Designing a nanobody against an OmpR/PhoB-type domain

How does a protein grip a patch of short strands and loops where aromatic and aliphatic side chains lie among glycines and charged residues? It has to cover the nonpolar groups while leaving the polar ones access to water or to a hydrogen-bonding partner. That was the problem posed to a nanobody by an OmpR/PhoB-type domain-containing protein from Novosphingobium. Nothing here was measured: the structures were computed, and each outcome was inferred from a model's assessment of the interface.

The target sequence was: MSARCPHCSGNIAEGAPVTRGKWWLGPSLTYYDGEQITLPRAHSRTLYAIAYANGEPVTHNDLPNSSASSLAGHIRALRRTFGDRLPIRGFGNRGFVWDARA

The starting nanobody was: EVQLVESGGGLVQPGGSLTLSCAASGFTLSNYSSAWYRQAPGKKRELVAGIYNDGEIYYMDSVKGRFTISRDNAKNSVYLQMNSLRAEDTAVYYCATLYTEGGEEALVWGQGTLVTVSS

Predicted starting complex, target first:
């Protein structure tokens, strides 16, 4: 990771906000199409991590204090909230990827 | 103080052109993702175009080919060139930047500039 945020405590890979199309995301911040969506903190972190990985698979091992069942639960909750807008698909055994075309 | 100020709105006939400007102060705009949103009366605000900190440029489908977003780092400003304007483009246009300070993220909004497309 070569980019650094001059006003943050770390590099961009460690919590910098990401923008993917209509999605504007931080670890605790969720905007879709200009509307702020309030999510439980754990769900917001899951959404952000998958968007940040930008096509690389995310499993529970990539998230703090997470299990495969809790990750799957977060994805189900996110799908209930966002429906077809949610660009997350399953990948392999218990992984998830950001797929803007899905 | 972190601030975004839009300008360039006005009344234009269908098929006409306008250039919107968004000047940032209190931070370096090119470090962050910025976008233009619009809101017509009685409608939800919608993302029109974005110029993101990773180099991605986004356009909503209905403006592709007609609108161009750009950034001038020397002027710390983002622009929206609007060509082939239609009545449905009538809205208040807002500049927004996803800004971060001290590990806190916030969407900073300007006050808006009105674009009216009418014969």
């Amino acid at each position: 990771m070569s980019a650094r945020c001059p006003h943050c405590s770390g590099n961009i890979a460690e919590g910098a906000p990401v923008t993917r199309g209509k999605w504007w995301l931080g670890p605790s911040l969720t905007y879709y199409d200009g509307e702020q969506i309030t999510l439980p903190r754990a769900h917001s972190r899951t959404l952000y991590a998958i968007a940040y990985a930008n096509g690389e698979p995310v499993t529970h091992n990539d998230l703090p204090n997470s299990s495969a069942s809790s990750l799957a639960g977060h994805i189900r909750a996110l799908r209930r909230t966002f429906g077809d807008r949610l660009p997350i698909r399953g990948f392999g055994n218990r992984g998830f990827v950001w797929d803007a075309r899905a | 103080e972190v601030q975004l100020v839009e300008s360039g709105g006005g009344l234009v006939q269908p098929g006409g052109s306008l250039t919107l400007s968004c000047a940032a102060s209190g931070f370096t705009l090119s470090n962050y993702s910025s976008a233009w949103y619009r809101q017509a009366p009685g409608k939800k605000r919608e993302l029109v175009a974005g110029i993101y900190n990773d180099g991605e440029i986004y356009y909503m489908d209905s403006v592709k080919g007609r609108f161009t977003i750009s950034r001038d780092n020397a002027k710390n400003s983002v622009y929206l060139q609007m060509n082939s304007l239609r009545a449905e483009d009538t809205a208040v246009y807002y500049c927004a930047t996803l800004y971060t300070e001290g590990g806190e993220e916030a969407l900073v909004w300007g006050q808006g500039t009105l674009v009216t497309v009418s014969s």

Residues are numbered sequentially along each chain, without an antibody numbering scheme. Each mutant was compared with its parent, the best design up to that point, and every substitution was in the binder.

The first mutant carried Y52V in CDR2. The tyrosine lay against target T19, G21 and W24, hydrogen bonding to W24 and the backbone of G21. The substitution was predicted to be severely damaging, and no reliable pose emerged. A short, branched valine probably could replace neither the ring's surface nor its polar contacts.

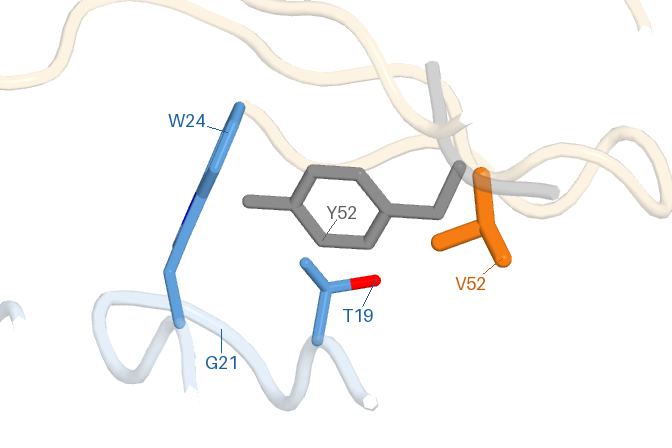
Y52V is overlaid on the parent's pose, with the old side chain gray, the new one orange, and target T19, G21 and W24 blue. The close-ups each come from a single predicted structure, whose polar contacts are dashed; some don't hold up in repeat predictions, and the text doesn't count them.

Y52K changed the same tyrosine, together with L107D in CDR3, where leucine rested on target W24 and Y31. Predicted binding was far weaker, and the nanobody could not be placed with confidence. Both substitutions put charge beside aromatic rings, where shedding water would probably be costly, but their effects could not be separated.

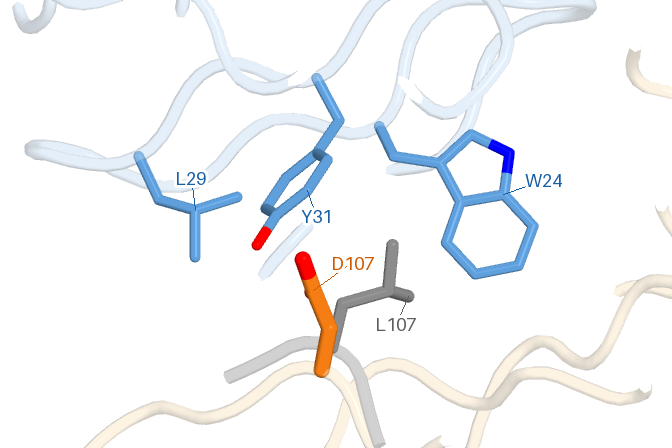
L107D is laid onto the parent's pose beside target W24, L29 and Y31.

Next came S33A in CDR1 with L98Y in CDR3. The serine hydrogen bonded to target T19, while the leucine touched target P17, W24 and L29. The pair was computed to be highly unfavorable and left the pose uncertain. A lost hydrogen bond, crowding by the larger ring, or both could have been responsible.

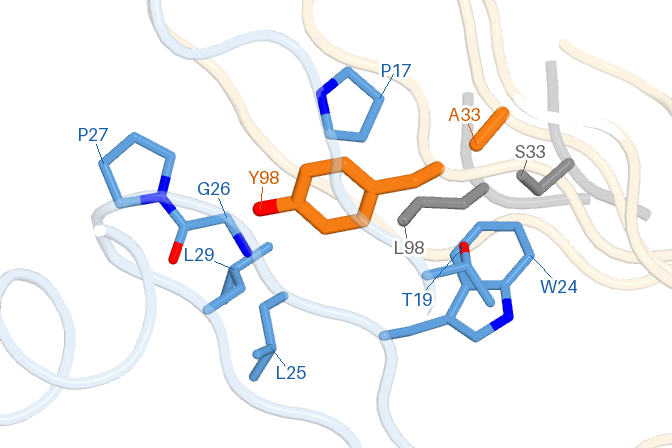
L98Y and S33A appear with target residues including P17, T19, W24 and L29.

L107W enlarged the binder leucine that met target W24 and Y31. The modelled interaction got much weaker, with no dependable arrangement of the chains. Aromatic neighbors do not guarantee good stacking, and the indole may simply have been too bulky here.

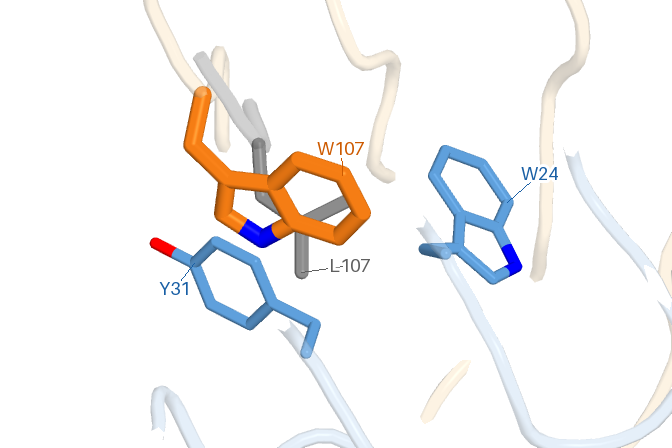
L107W is shown with target W24 and Y31.

Y58F removed the hydroxyl from a CDR2 tyrosine lying along target G21 and K22. This was expected to reduce affinity sharply, and no convincing complex formed in the model. The parent's contacts did not explain the loss, since they showed no hydrogen bond from that hydroxyl to the target.

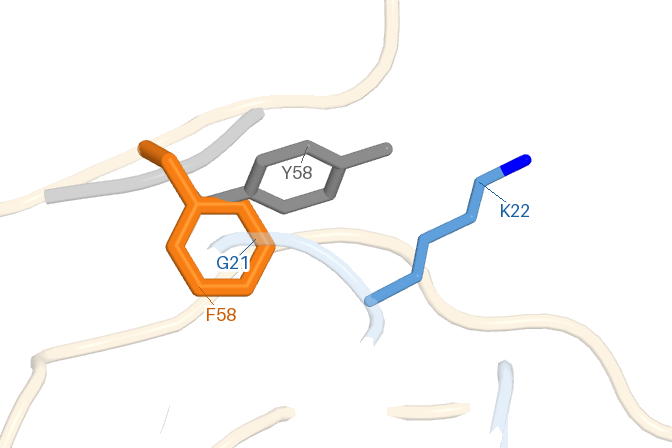
Y58F is superimposed on the parent's pose near target G21 and K22.

Another CDR2 mutant combined N53H, at an asparagine that grazed target P17 and T19, with Y58W, at the tyrosine beside target G21 and K22. It was predicted to be very damaging, and its placement was unresolved. Tryptophan may have fitted poorly against the target loop, although the histidine could also have contributed.

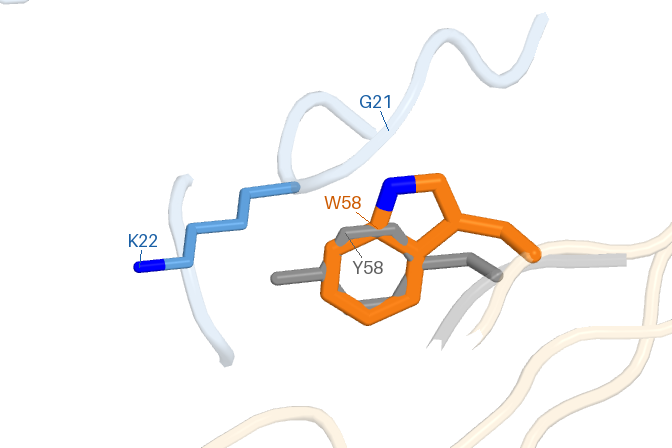
Y58W is drawn beside target G21 and K22.

Y58W was then paired with L98V, which shortened the leucine touching target P17, W24 and L29. Predicted binding was again much weaker, without a trustworthy pose. Valine might have left a gap in the nonpolar contact, but the tryptophan shared with the previous mutant was an equally plausible cause.

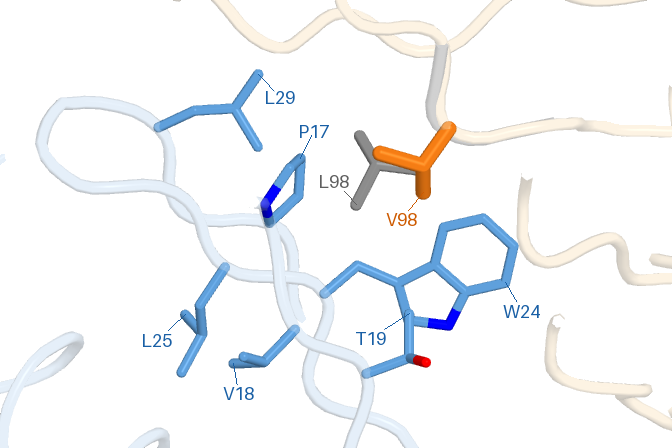
L98V is set on the parent's pose among target residues including P17, W24 and L29.

E105Y replaced a CDR3 glutamate that leaned on target P17 and L29. It was predicted to be tolerated, with essentially no change, so the parent was kept. The tyrosine still touched P17 and hydrogen bonded to the backbone of target G15, but it no longer met L29, and binder Y37 lost contact with target W24. Gains and losses may have cancelled, and the negative charge seemed dispensable.

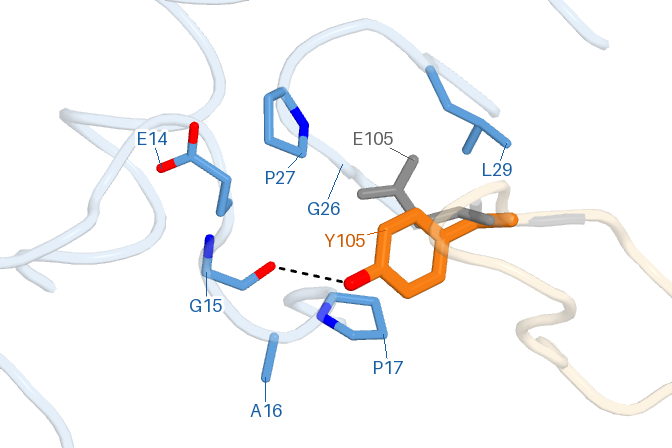
E105Y appears with nearby target residues including G15, P17 and L29.

E56Y put a ring in place of a CDR2 glutamate that only brushed target T19. The substitution was computed to be strongly unfavorable, and the binding geometry became uncertain. So faint an original contact offered little explanation, though added bulk might have disturbed the loop.

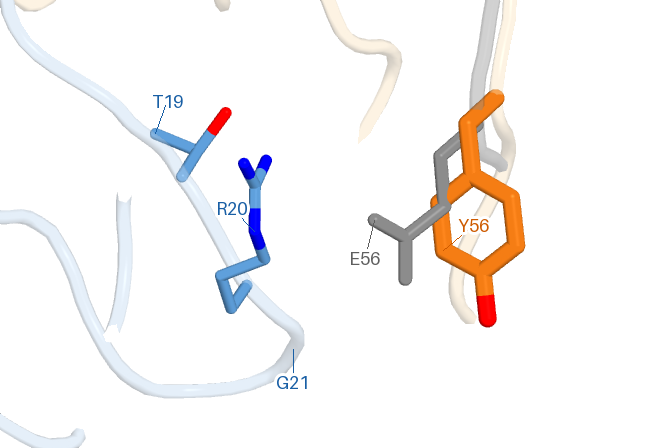
E56Y is overlaid on the parent's pose with target T19, R20 and G21.

Y52M and E56L together changed that glutamate and the tyrosine that contacted target T19, G21 and W24. The modelled interaction became far weaker, and no clear pose was found. Neither new side chain could supply the tyrosine's hydroxyl, a possible reason, although the pairing obscured what each did.

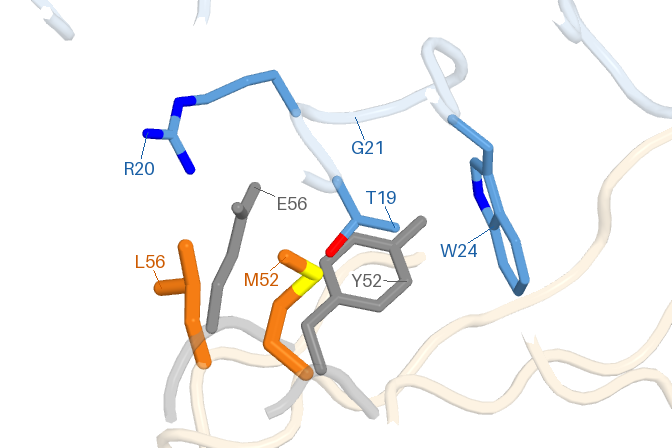
Y52M and E56L are placed on the parent's pose beside target T19, R20, G21 and W24.

Y52G removed the whole side chain that lay against target T19, G21 and W24. A large reduction in affinity was expected, and the model settled on no reliable complex. As with valine, the loss of both packing and hydrogen bonding was the likely cause, perhaps compounded by a looser backbone.

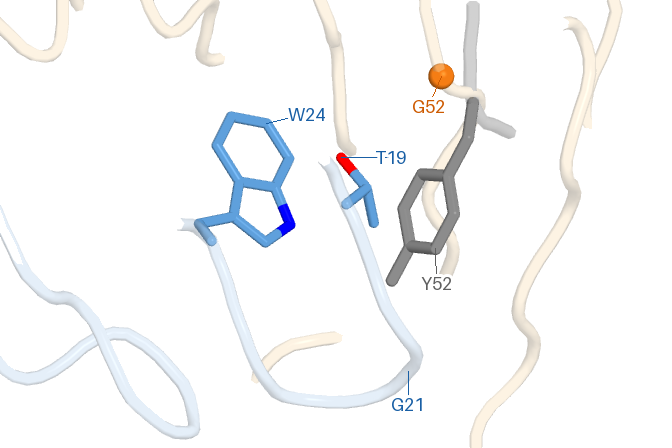
Y52G is shown with target T19, G21 and W24.

In CDR3, L98R was combined with G103S. The leucine sat against target P17, W24 and L29, whereas the glycine had no consistent partner. This mutant was predicted to be severely damaging and could not be positioned reliably. A charge in that nonpolar cluster seemed the likelier problem, but serine might also have altered the loop.

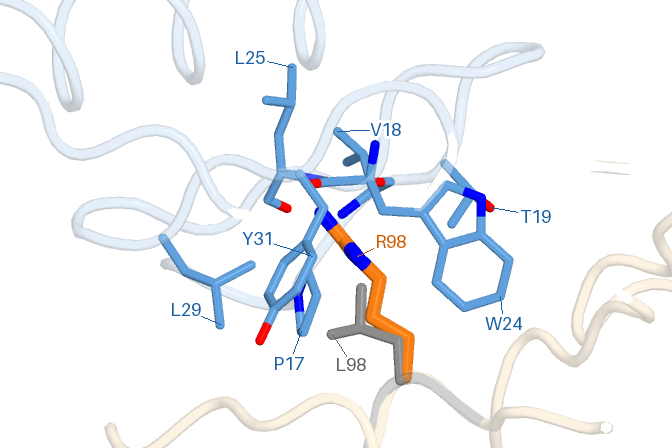
L98R is laid onto the parent's pose near target residues including P17, W24 and L29.

L98Q changed the same leucine, this time alongside Y32H at a CDR1 position without steady target contact. The combination was computed to be very unfavorable, with its pose in doubt. Every mutant that replaced binder L98 had fared badly, suggesting a need for leucine's shape and nonpolar character, but each had carried a second substitution.

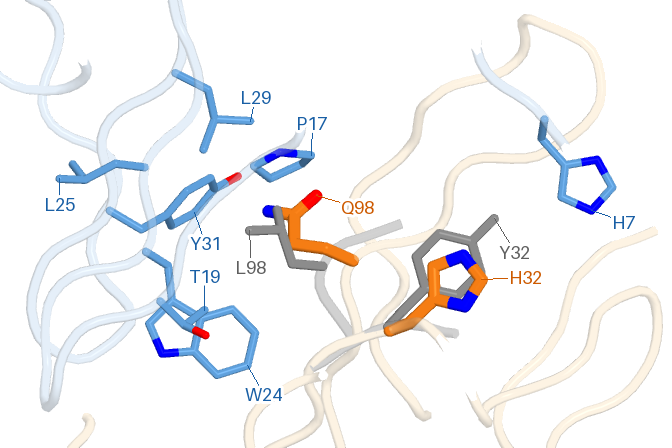
L98Q and Y32H are drawn with target residues including P17, T19, W24 and L29.

D54N in CDR2 came with E105P in CDR3. The aspartate formed a salt bridge with target R20, and the glutamate touched target P17 and L29. The pair was predicted to be advantageous, and this mutant became the parent. The asparagine only skimmed target T19 and R20, the proline kept contact with P17, and binder E56 gained a hydrogen bond to the backbone of target G21. Proline may have steadied CDR3, or CDR2 may have settled more favorably, so neither substitution could take sole credit.

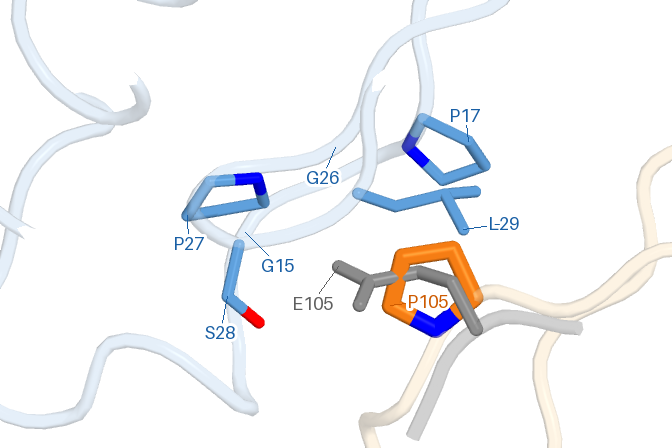
E105P is shown among target residues including G15, P17, G26 and L29.

On this parent, G103E added a side chain to a CDR3 glycine that now lightly touched target A13, E14 and G15. Predicted binding was weaker, and the glycine stayed. The new carboxylate sat close to that of target E14, making repulsion between like charges a reasonable explanation.

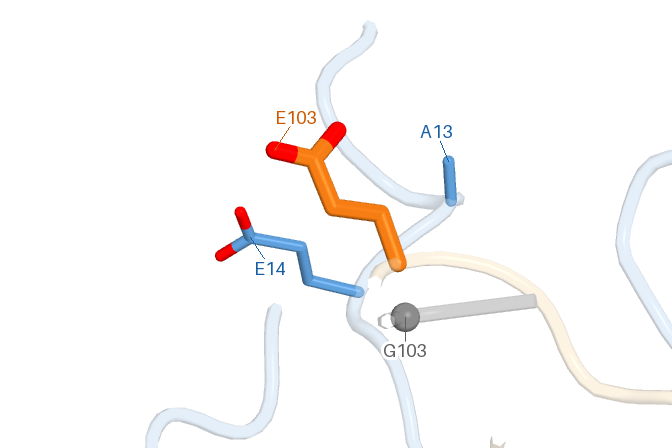
G103E appears beside target A13 and E14.

Y52F kept the ring that lay on target T19, G21 and W24 but removed its hydroxyl. The modelled interaction got far weaker, no secure pose remained, and the parent was retained. Taken with the valine and glycine results, this suggested that the tyrosine's hydrogen bonding mattered and that a ring alone was insufficient.

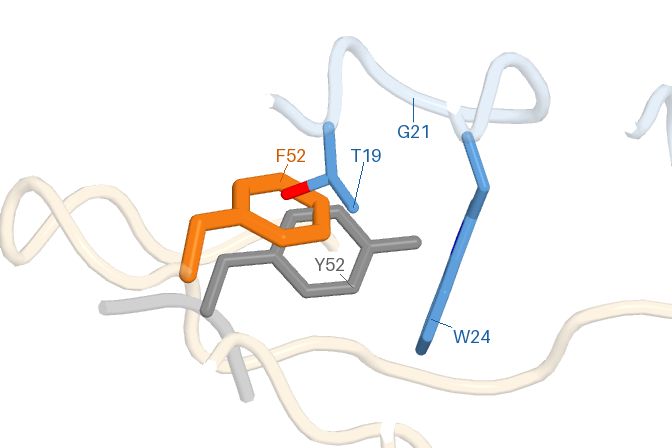
Y52F is drawn with target T19, G21 and W24.

L107P replaced the CDR3 leucine resting on target W24 and Y31. It was expected to enhance affinity and was carried forward. Proline kept those contacts and also reached target L29. Elsewhere, binder R45 gained a hydrogen bond to the backbone of target G34, binder A96 met target W24, and binder E104 met target S28. Compact where tryptophan was bulky, and uncharged unlike aspartate, proline may have shaped the loop for a closer approach.

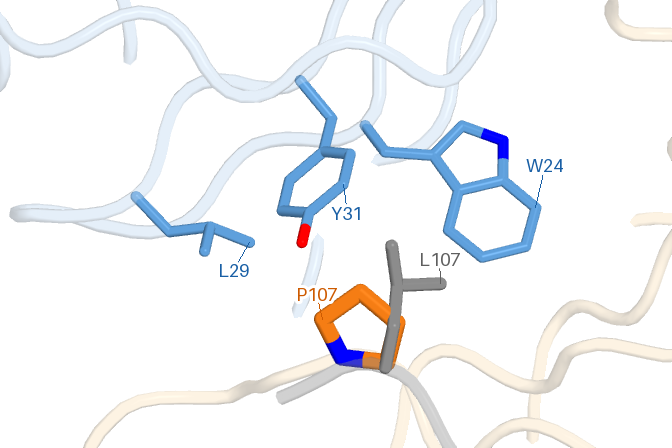
L107P is shown against target W24, L29 and Y31.

A35G took away a CDR1 methyl group that pressed on target W24. The substitution was computed to be favorable and was kept. Glycine made only marginal contact with W24, and binder L47 lost its contact with target K22. These losses did not explain the gain, though extra room around the indole might have helped neighboring residues settle.

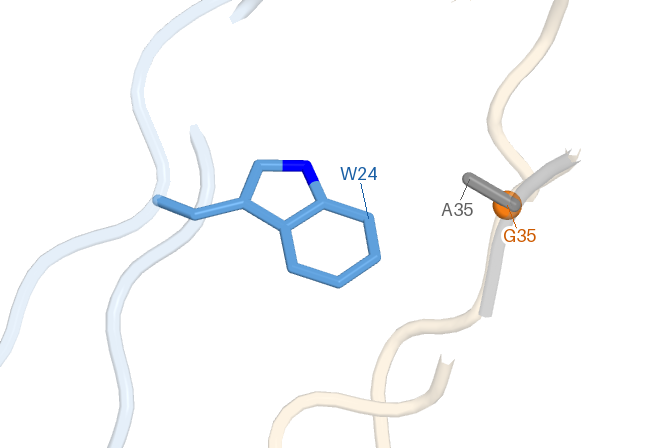
A35G appears next to target W24.

The best design overall thus carried A35G, D54N, E105P and L107P. Its interface was modelled with confidence, and its predicted binding was far stronger than that of the starting nanobody.

Its sequence was: EVQLVESGGGLVQPGGSLTLSCAASGFTLSNYSSGWYRQAPGKKRELVAGIYNNGEIYYMDSVKGRFTISRDNAKNSVYLQMNSLRAEDTAVYYCATLYTEGGEPAPVWGQGTLVTVSS

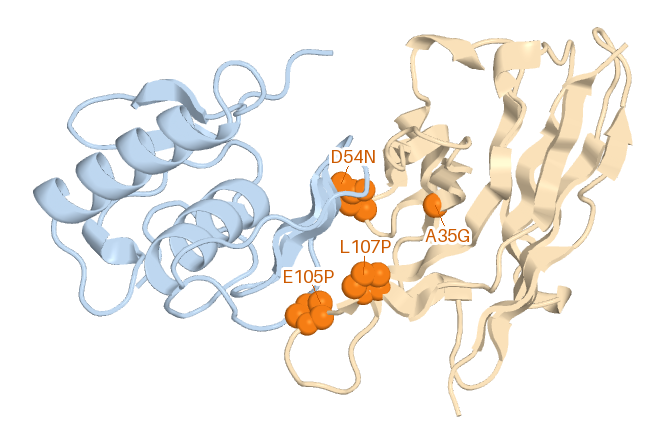
The whole final complex has the target in pale blue and the binder in pale orange, with side chains that differ from the start as orange spheres.

What, then, did this target want from a binder? The predictions favored a close, largely nonpolar surround for target W24, supplied by binder Y37, Y52, A96 and L98, with glycine preferred to alanine at position 35. Tyrosine at binder position 52 had the clearest support, apparently for both ring and hydroxyl. Tyrosine was also favored at 58, and leucine at 98, although the evidence for leucine came only from paired substitutions.

Around that center, the favored design hydrogen bonded to target T19 through binder S33, and to the target's loop backbone through binder R45, L47, E56 and E104. In CDR3, the predictions favored a compact proline at 107 against target L29 and Y31. Position 105, beside target P17, accepted tyrosine, or proline in company with D54N, and the salt bridge to target R20 was dispensable in that pairing. The predictions argued against large rings at binder positions 56 and 107, against negative charge near target E14, and against removing the hydroxyl from binder Y52 or Y58.